The target is a DUF2769 domain-containing protein from Methanoregula: MMKPDTTKVEDSDANVQTCMKYCGSCPSYRQNALSRYEPGWLFCSRGTSAAPRMKEAGCFCPACELFARHSLVIGHFCERH

The starting antibody Fv, numbered sequentially along each chain: VH: QVQLVQSGAEVKKPGSSVKVSCKASGGSLSYSMDSWVRQAPGQGLEWMGWILTGTGHANYAQKFQGRVIITADESSNTAYMELNSLKSEDTAVYYCAKLVFVDTRSSYYYSPFVLDIWGQGTMVTVSS VL: DIVLTQTPLSLPVSLGDQASISCRSSQSPPNPYFKNSLHWYLQKPGQSPKLLIYKVSNRASGVPDRFSGSGSGTDFTLKISRVEAEDLGVYFCSQLLLEFRITFGAGTKLELK

Folding the sequences together gives this model.
Amino acid sequence: MMKPDTTKVEDSDANVQTCMKYCGSCPSYRQNALSRYEPGWLFCSRGTSAAPRMKEAGCFCPACELFARHSLVIGHFCERH
Amino acid sequence: QVQLVQSGAEVKKPGSSVKVSCKASGGSLSYSMDSWVRQAPGQGLEWMGWILTGTGHANYAQKFQGRVIITADESSNTAYMELNSLKSEDTAVYYCAKLVFVDTRSSYYYSPFVLDIWGQGTMVTVSS
Amino acid sequence: DIVLTQTPLSLPVSLGDQASISCRSSQSPPNPYFKNSLHWYLQKPGQSPKLLIYKVSNRASGVPDRFSGSGSGTDFTLKISRVEAEDLGVYFCSQLLLEFRITFGAGTKLELK
Repeated sequence: MMKPDTTKVEDSDANVQTCMKYCGSCPSYRQNALSRYEPGWLFCSRGTSAAPRMKEAGCFCPACELFARHSLVIGHFCERH
Repeated sequence: QVQLVQSGAEVKKPGSSVKVSCKASGGSLSYSMDSWVRQAPGQGLEWMGWILTGTGHANYAQKFQGRVIITADESSNTAYMELNSLKSEDTAVYYCAKLVFVDTRSSYYYSPFVLDIWGQGTMVTVSS
Repeated sequence: DIVLTQTPLSLPVSLGDQASISCRSSQSPPNPYFKNSLHWYLQKPGQSPKLLIYKVSNRASGVPDRFSGSGSGTDFTLKISRVEAEDLGVYFCSQLLLEFRITFGAGTKLELK
């Protein structure tokens, strides 16, 4: 199974603000209450959520400008693989 | 199942604006992306933009950038598309549609999303 | 930008005929996550478009097995093995792209001779 590459997106305040526009509406983020766990945002840079037993509900990462800008090819960065 | 009901037909003059509503009912609406697509008479389909209803963030096709504003009101389960500076070539049926998760298999490799739920359409006629 | 070219634009048939509609993209999607995000819609007269085939070859719920989709790369085909009256209308191919941008082919009108 391929793992998402978390080395392409810098951990910056600007990138967190971008992430909040997309992940705040993301089904997997909202249905698994990821705001309660670390990291709270920017999983494409910071890695997977500490939330236990996440249920996949849909991923909006490919809609995100960070996904496009950094040529990302696999989403679901918040989910364990 | 989710249904999308749009506001009624409108007749507008060139240079004016139109705002079409799209009310969703029946099911969960909080985690969706609402798109707008138009179809001029006898012509094909043209994507205009989408909105993430949870955050209010919108993205637009280049052709409509600067003239279109897509908004959503989660409390009333309604999305809106406003098109400004209308011209006769803006005469079309305007559809709202939801981007839906259609594949229950893993979506790690390929996107599972498609426009699957469509409103009934709103005819907007722009004439002098 | 990806342009979808459908052929033919008009396809006259008799009921019971086999029908075939082509959709060619100007290029493969640059991002492989969208490689197979090619979909087909049917718009019957006076109705909204309705999803028919998603991700190249998967039939949407309720779509009869006389409909099939195939293709890869830049060349995609929708086939109807035995046309029925309810199949008449305009068929659109569509591609979902990066940032969830969407493009449509110009449509193919399936109509009686």

All structures and binding outcomes here are predictions from modeled complexes, not measurements.

## Mutant 1

In simulations, heavy-chain Tyr108His + light-chain Phe100Tyr binds about as favorably as the parent sequence, which stays. His108 gives up target Met1 but adds hydrogen bonds to Gly75 and Glu79. Tyr100 keeps its aromatic packing against target Phe60, Pro62 and Ala63 and bonds to the Cys59 backbone. The extra bonds bring no clear advantage.

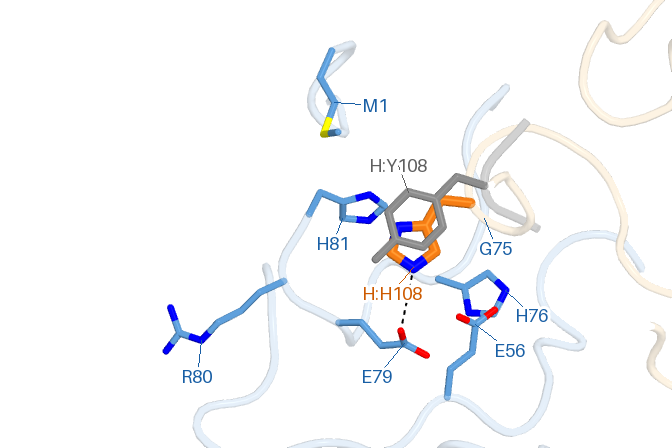
Heavy-chain Tyr108His near target Gly75, His76, Glu79 and His81, with the old side chain gray, the new one orange and the target blue. Dashes in these pictures mark polar contacts in a single prediction; the description keeps to bonds found in a majority of the models.

## Mutant 2

Heavy-chain Tyr109Arg + light-chain Tyr33His is expected to bind about as avidly as the parent sequence, which is retained. Either residue at 109 only grazes the target's N-terminus. His33 preserves a ring against target Pro62 and also reaches Phe67 and Ile74, so little seems to be sacrificed.

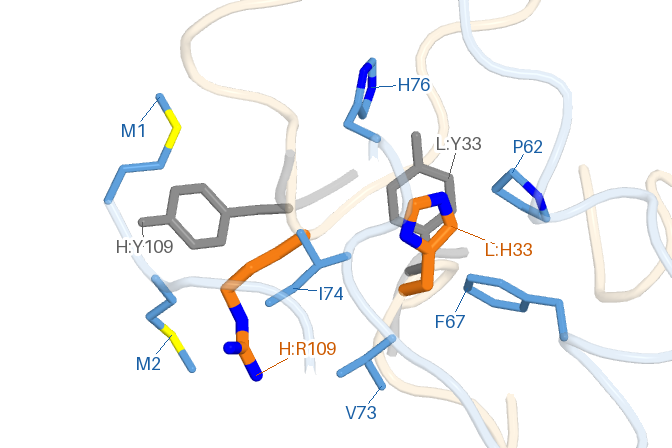
Light-chain Tyr33His and heavy-chain Tyr109Arg with target Met2, Pro62, Phe67 and Ile74.

## Mutant 3

With heavy-chain Asp103Arg + Asp116Gly, the predicted interaction is favored, and this becomes the parent sequence. Neither aspartate has a steady target contact, nor does Gly116, but the long Arg103 in CDR-H3 hydrogen-bonds to the backbone of target Glu56. Removing negative charge near that glutamate may also help, though the substitutions are not tested separately.

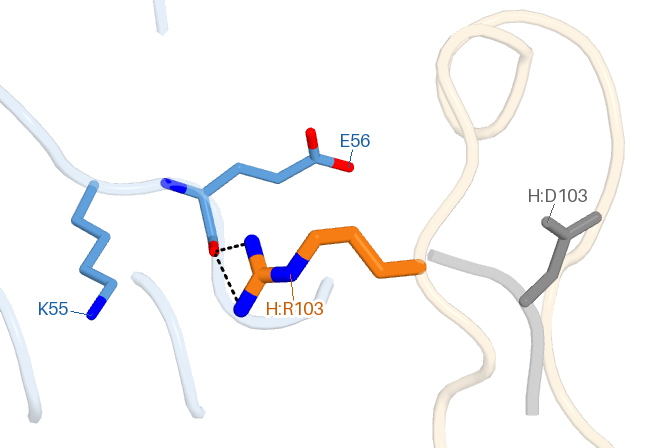
Heavy-chain Asp103Arg beside target Lys55 and Glu56.

## Mutant 4

Modeled with the target, heavy-chain Ser30Gly + Leu52Tyr binds less favorably than the parent sequence and is dropped. Position 30 makes no steady contact either way. Tyr52 keeps leucine's contacts with target Tyr22 and Phe60 and adds backbone hydrogen bonds, but heavy-chain Tyr31 loses target Pro27 and Gln31. The larger ring or more flexible glycine may unsettle CDR-H1.

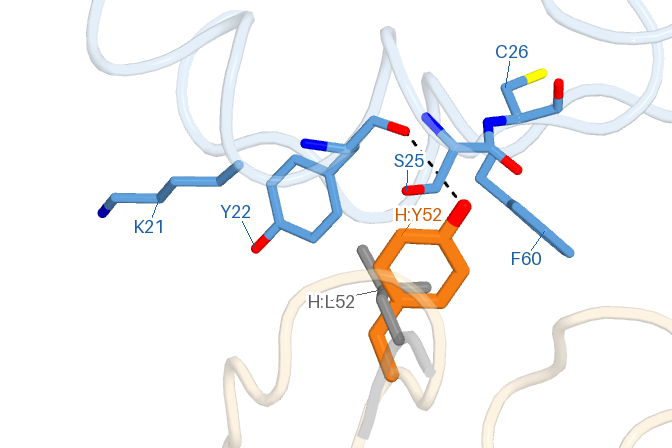
Heavy-chain Leu52Tyr among target Tyr22, Ser25, Cys26 and Phe60.

## Mutant 5

Heavy-chain His57Gln + light-chain Asn31Tyr + Leu98Gln should, by prediction, bind far less avidly than the parent sequence, which stays. Gln57 lacks histidine's hydrogen bond to target Tyr22, and Tyr31 lacks asparagine's bond to the Leu72 backbone. Polar Gln98 gives up leucine's hydrophobic fit against target Phe67 and Ala68. Any of these losses could contribute.

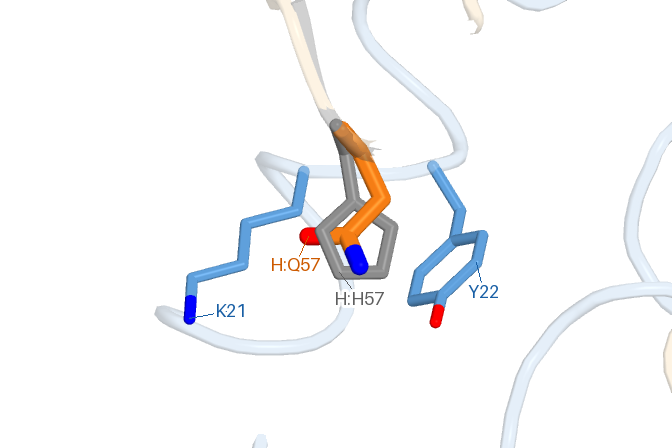
Heavy-chain His57Gln beside target Lys21 and Tyr22.

## Mutant 6

Under heavy-chain Leu52Met + light-chain Phe100Asn, the computed interaction is disfavored, so the parent sequence stands. Met52 holds leucine's contacts and adds target Ser25. Small, polar Asn100 retains target Ala63 but loses Pro62. Since tyrosine appears tolerated here, the position may need a ring to cover the proline.

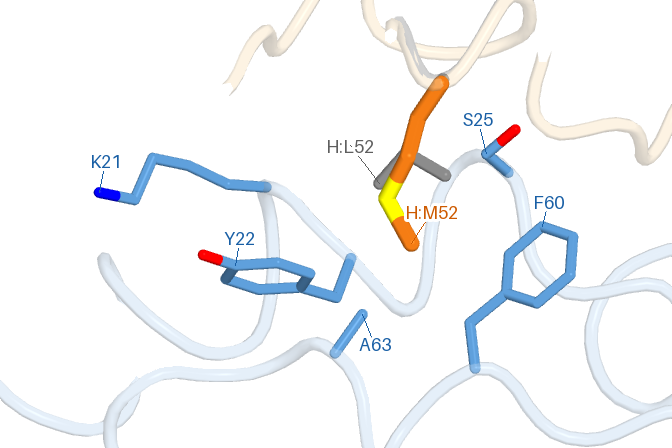
Heavy-chain Leu52Met with target Tyr22, Ser25 and Phe60.

## Mutant 7

In simulations, heavy-chain Tyr31Asp + Pro112Ile + Phe113Tyr binds more favorably than the parent sequence and replaces it. Asp31 stays against target Pro27 and Arg30, where negative charge should suit, and hydrogen-bonds to Gln31. Tyr113 keeps a ring on target Phe60 while bonding to the Cys59 backbone. Position 112 has no steady contact, but removing proline may relax CDR-H3, whose Ser111 now bonds to target His76. The credit cannot be divided.

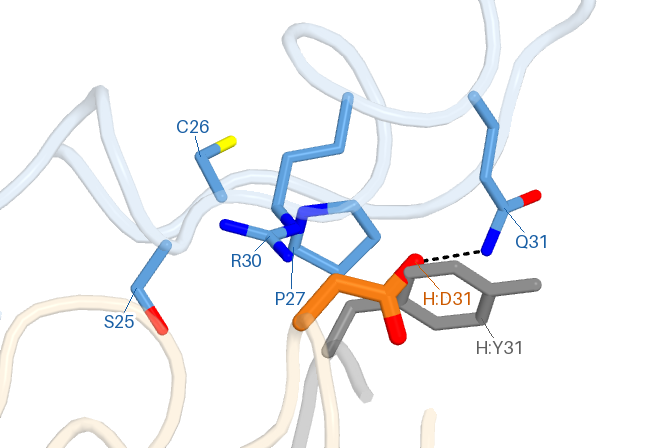
Heavy-chain Tyr31Asp beside target Pro27, Arg30 and Gln31.

## Mutant 8

Heavy-chain Leu52Met + light-chain Asn31Val + Leu98Ile is expected to bind much less avidly than the parent sequence and is discarded. Met52 again preserves leucine's contacts. Val31 meets target Phe67 and Ala68, but its side chain cannot hydrogen-bond to Leu72. Ile98 loses target Phe67 and light-chain Pro32 loses Val73, suggesting a poorer light-chain fit.

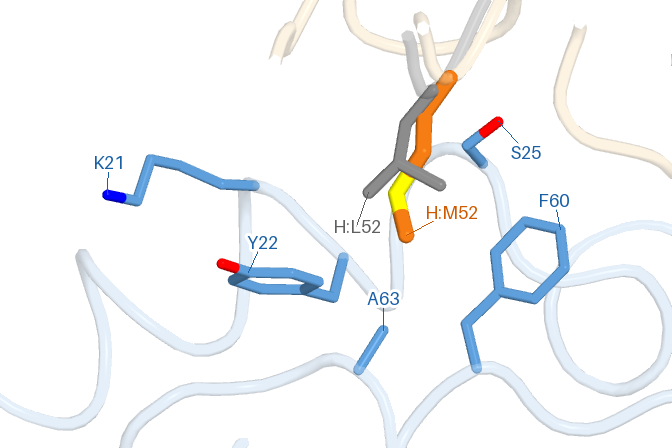
Heavy-chain Leu52Met among target Lys21, Tyr22, Ser25 and Phe60.

## Mutant 9

With heavy-chain Met33Glu + Gly54Asn + light-chain Leu98Tyr, the predicted interaction is disfavored, and the parent sequence remains. Charged Glu33 scarcely reaches target Phe60, a natural partner for methionine. Asn54 loses glycine's backbone bond to target Ser25, and Tyr98 loses Phe67. The salt bridge from heavy-chain framework Glu74 to target Arg30 also disappears.

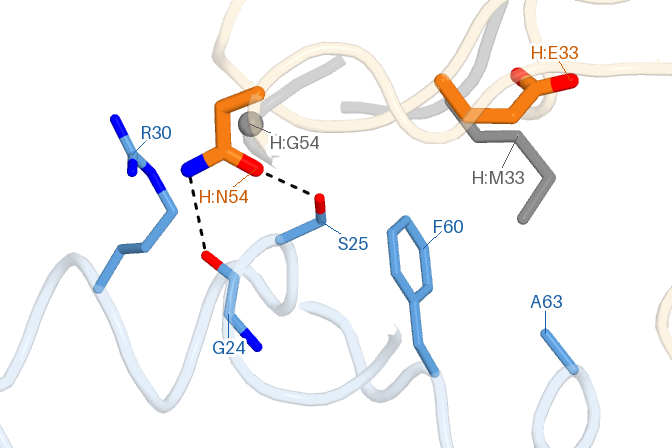
Heavy-chain Gly54Asn and Met33Glu with target Ser25, Arg30 and Phe60.

## Mutant 10

In the modeled complex, heavy-chain Thr55Ala + light-chain Pro32Ser binds less favorably than the parent sequence and is set aside. Ala55 gains a backbone bond to target Ser25, but loses threonine's hydrogen bond to the Lys21 backbone and its packing against Gly24 and Ser25. Ser32 only brushes target Val73, which proline covers. Both smaller residues probably loosen the fit.

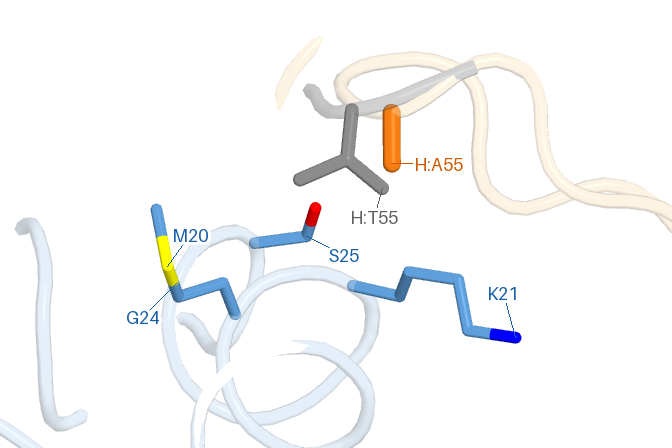
Heavy-chain Thr55Ala beside target Lys21, Gly24 and Ser25.

## Mutant 11

Heavy-chain Gly54Asp + Tyr110Ile + light-chain Asn31Lys is predicted to bind far less avidly than the parent sequence, which is kept. Position 110 is marginal either way. Asp54 forms a salt bridge with target Arg30, but heavy-chain Glu74 loses its own, and glycine's bond to Ser25 goes. Lys31 bonds to the target backbone at Phe67, His70 and Leu72, while light-chain Pro32 loses Val73. The new polar contacts apparently fail to offset what is displaced.

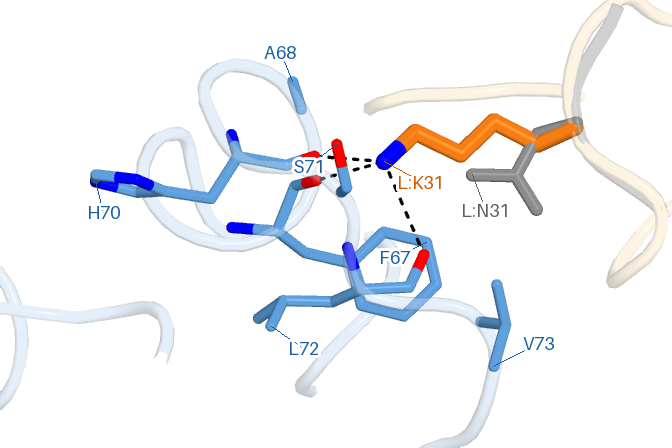
Light-chain Asn31Lys near target Phe67, His70, Leu72 and Val73.

## Mutant 12

Under heavy-chain Asp31Ser + Ser111Tyr, the computed interaction is essentially unaffected, and the parent sequence stays. Ser31 loses aspartate's hold on target Pro27, Arg30 and Gln31. Tyr111 trades a hydrogen bond to target His76 for one to the Gly58 backbone and lies against Cys59 and His76. A loss and a gain may be canceling.

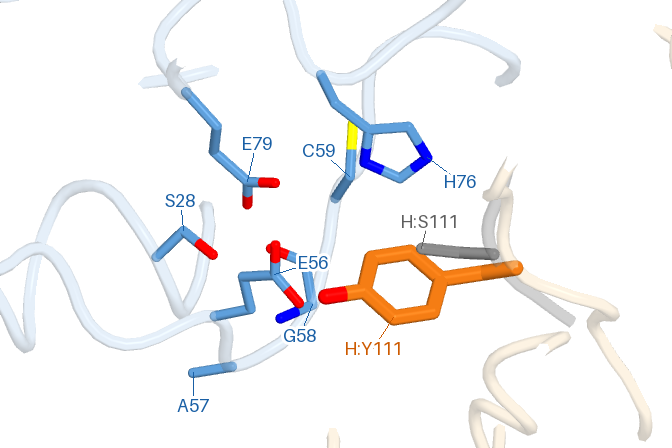
Heavy-chain Ser111Tyr with target Gly58, Cys59 and His76.

## Mutant 13

In simulations, heavy-chain Tyr108Ser + light-chain Asn31Tyr binds far less favorably than the parent sequence and is dropped. Ser108 exchanges ring packing against target His81 for a backbone bond to His76. Tyr31 rests on target Ser71 without the Leu72 bond, and light-chain Pro32 and Tyr33 both lose Val73. The bulky replacement plausibly disturbs CDR-L1.

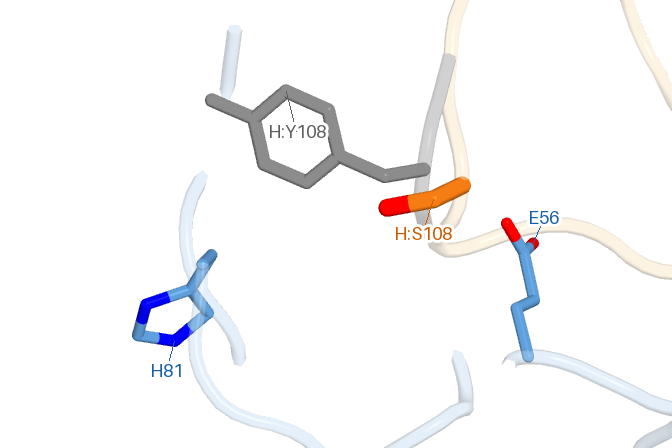
Heavy-chain Tyr108Ser near target Glu56 and His81.

## Mutant 14

Heavy-chain Asp34Ile + light-chain Lys35Gln is expected to bind more avidly than the parent sequence and is carried forward. Neither position has a steady target contact before or after, so contacts do not explain the gain. Removing these charges might help support the loops.

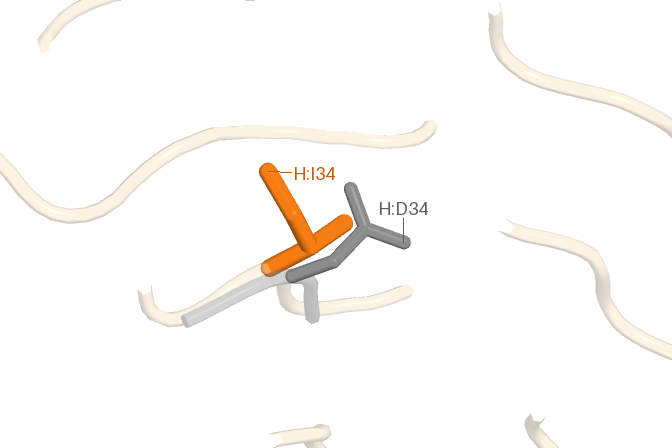
Heavy-chain Asp34Ile, with no target residue close enough to draw.

## Mutant 15

With heavy-chain Leu52Val + Phe101Ser + Arg103Gln, the predicted interaction is disfavored, leaving the parent sequence in place. Val52 still meets target Tyr22 and Phe60. Ser101 loses the ring's contact with target Glu56 and Gly58, and Gln103 loses arginine's now faint touch on Glu56. Uncovering this loop is a likely cost.

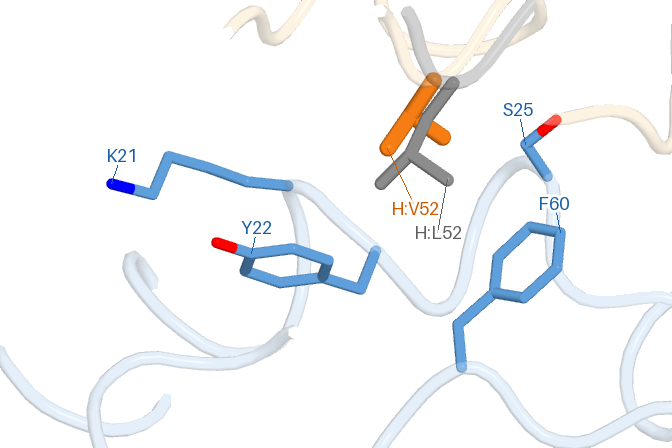
Heavy-chain Leu52Val beside target Tyr22, Ser25 and Phe60.

## Mutant 16

Modeled with the target, heavy-chain Leu52Met + light-chain Asn31Gln binds less favorably than the parent sequence and is not kept. Both retain their contacts, including the bond to target Leu72, perhaps why the decline is milder than in other mutants replacing Asn31. Heavy-chain Tyr109 gains a bond to target Met2 but loses Pro4, Gly75 and His81, a shift the local contacts do not explain.

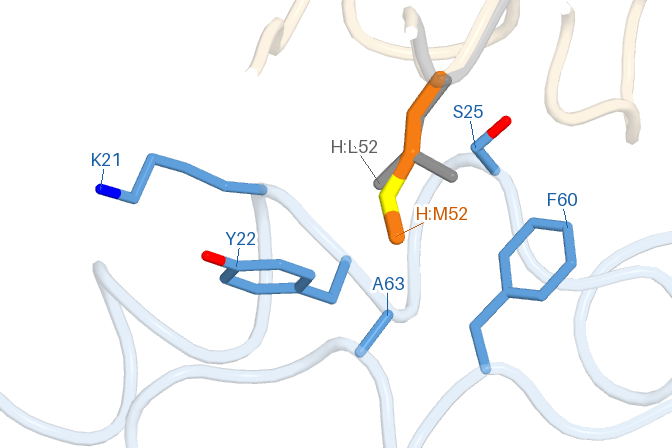
Heavy-chain Leu52Met near target Tyr22 and Phe60.

## The resulting design

The best design is mutant 14, carrying heavy-chain Tyr31Asp + Asp34Ile + Asp103Arg + Pro112Ile + Phe113Tyr + Asp116Gly and light-chain Lys35Gln. It is predicted to bind far better than the start, with moderate confidence in the modeled interface.

Its sequence is: VH: QVQLVQSGAEVKKPGSSVKVSCKASGGSLSDSMISWVRQAPGQGLEWMGWILTGTGHANYAQKFQGRVIITADESSNTAYMELNSLKSEDTAVYYCAKLVFVRTRSSYYYSIYVLGIWGQGTMVTVSS VL: DIVLTQTPLSLPVSLGDQASISCRSSQSPPNPYFQNSLHWYLQKPGQSPKLLIYKVSNRASGVPDRFSGSGSGTDFTLKISRVEAEDLGVYFCSQLLLEFRITFGAGTKLELK

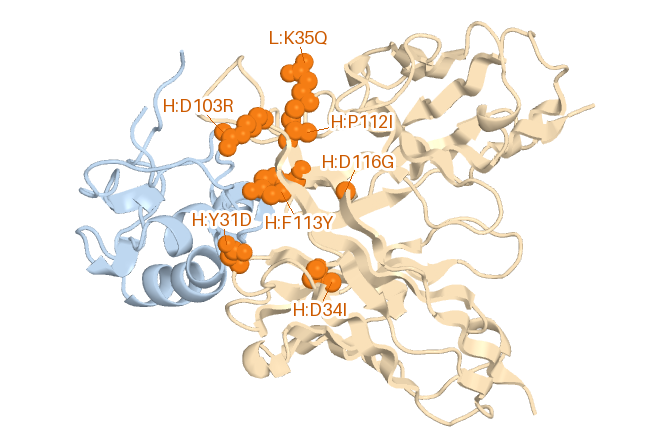
The final complex, with the target pale blue, the binder pale orange and side chains that differ from the start as orange spheres.

## What the target wants

The predictions favor hydrophobic cover for the target's Phe60 and Pro62 region, edged with hydrogen bonds to its backbone. On the heavy chain, Met33, Leu52 and Tyr113 cover target Phe60, with Tyr113 also bonding to Cys59. Gly54, Thr55 and His57 hold the target's Lys21 to Ser25 stretch, and acidic Asp31 and Glu74 face Gln31 and Arg30. Aromatic Phe101, Tyr108 and Tyr109 cover target Gly58, His81 and the N-terminus, although Tyr109 appears replaceable.

On the light chain, the models favor a compact amide at 31 bonding to target Leu72, proline at 32 against Val73, rings at 33 and 100 over Pro62, and leucine at 98 against Phe67 and Ala68.

Above all, they argue against replacing light-chain Asn31, a change shared by every steep predicted decline. Replacing light-chain Leu98 or heavy-chain Leu52 or Gly54 also consistently accompanies poorer predictions, though no substitution is tested alone. Extra hydrogen bonds are not enough by themselves, while every predicted improvement includes a change at a position with no steady target contact.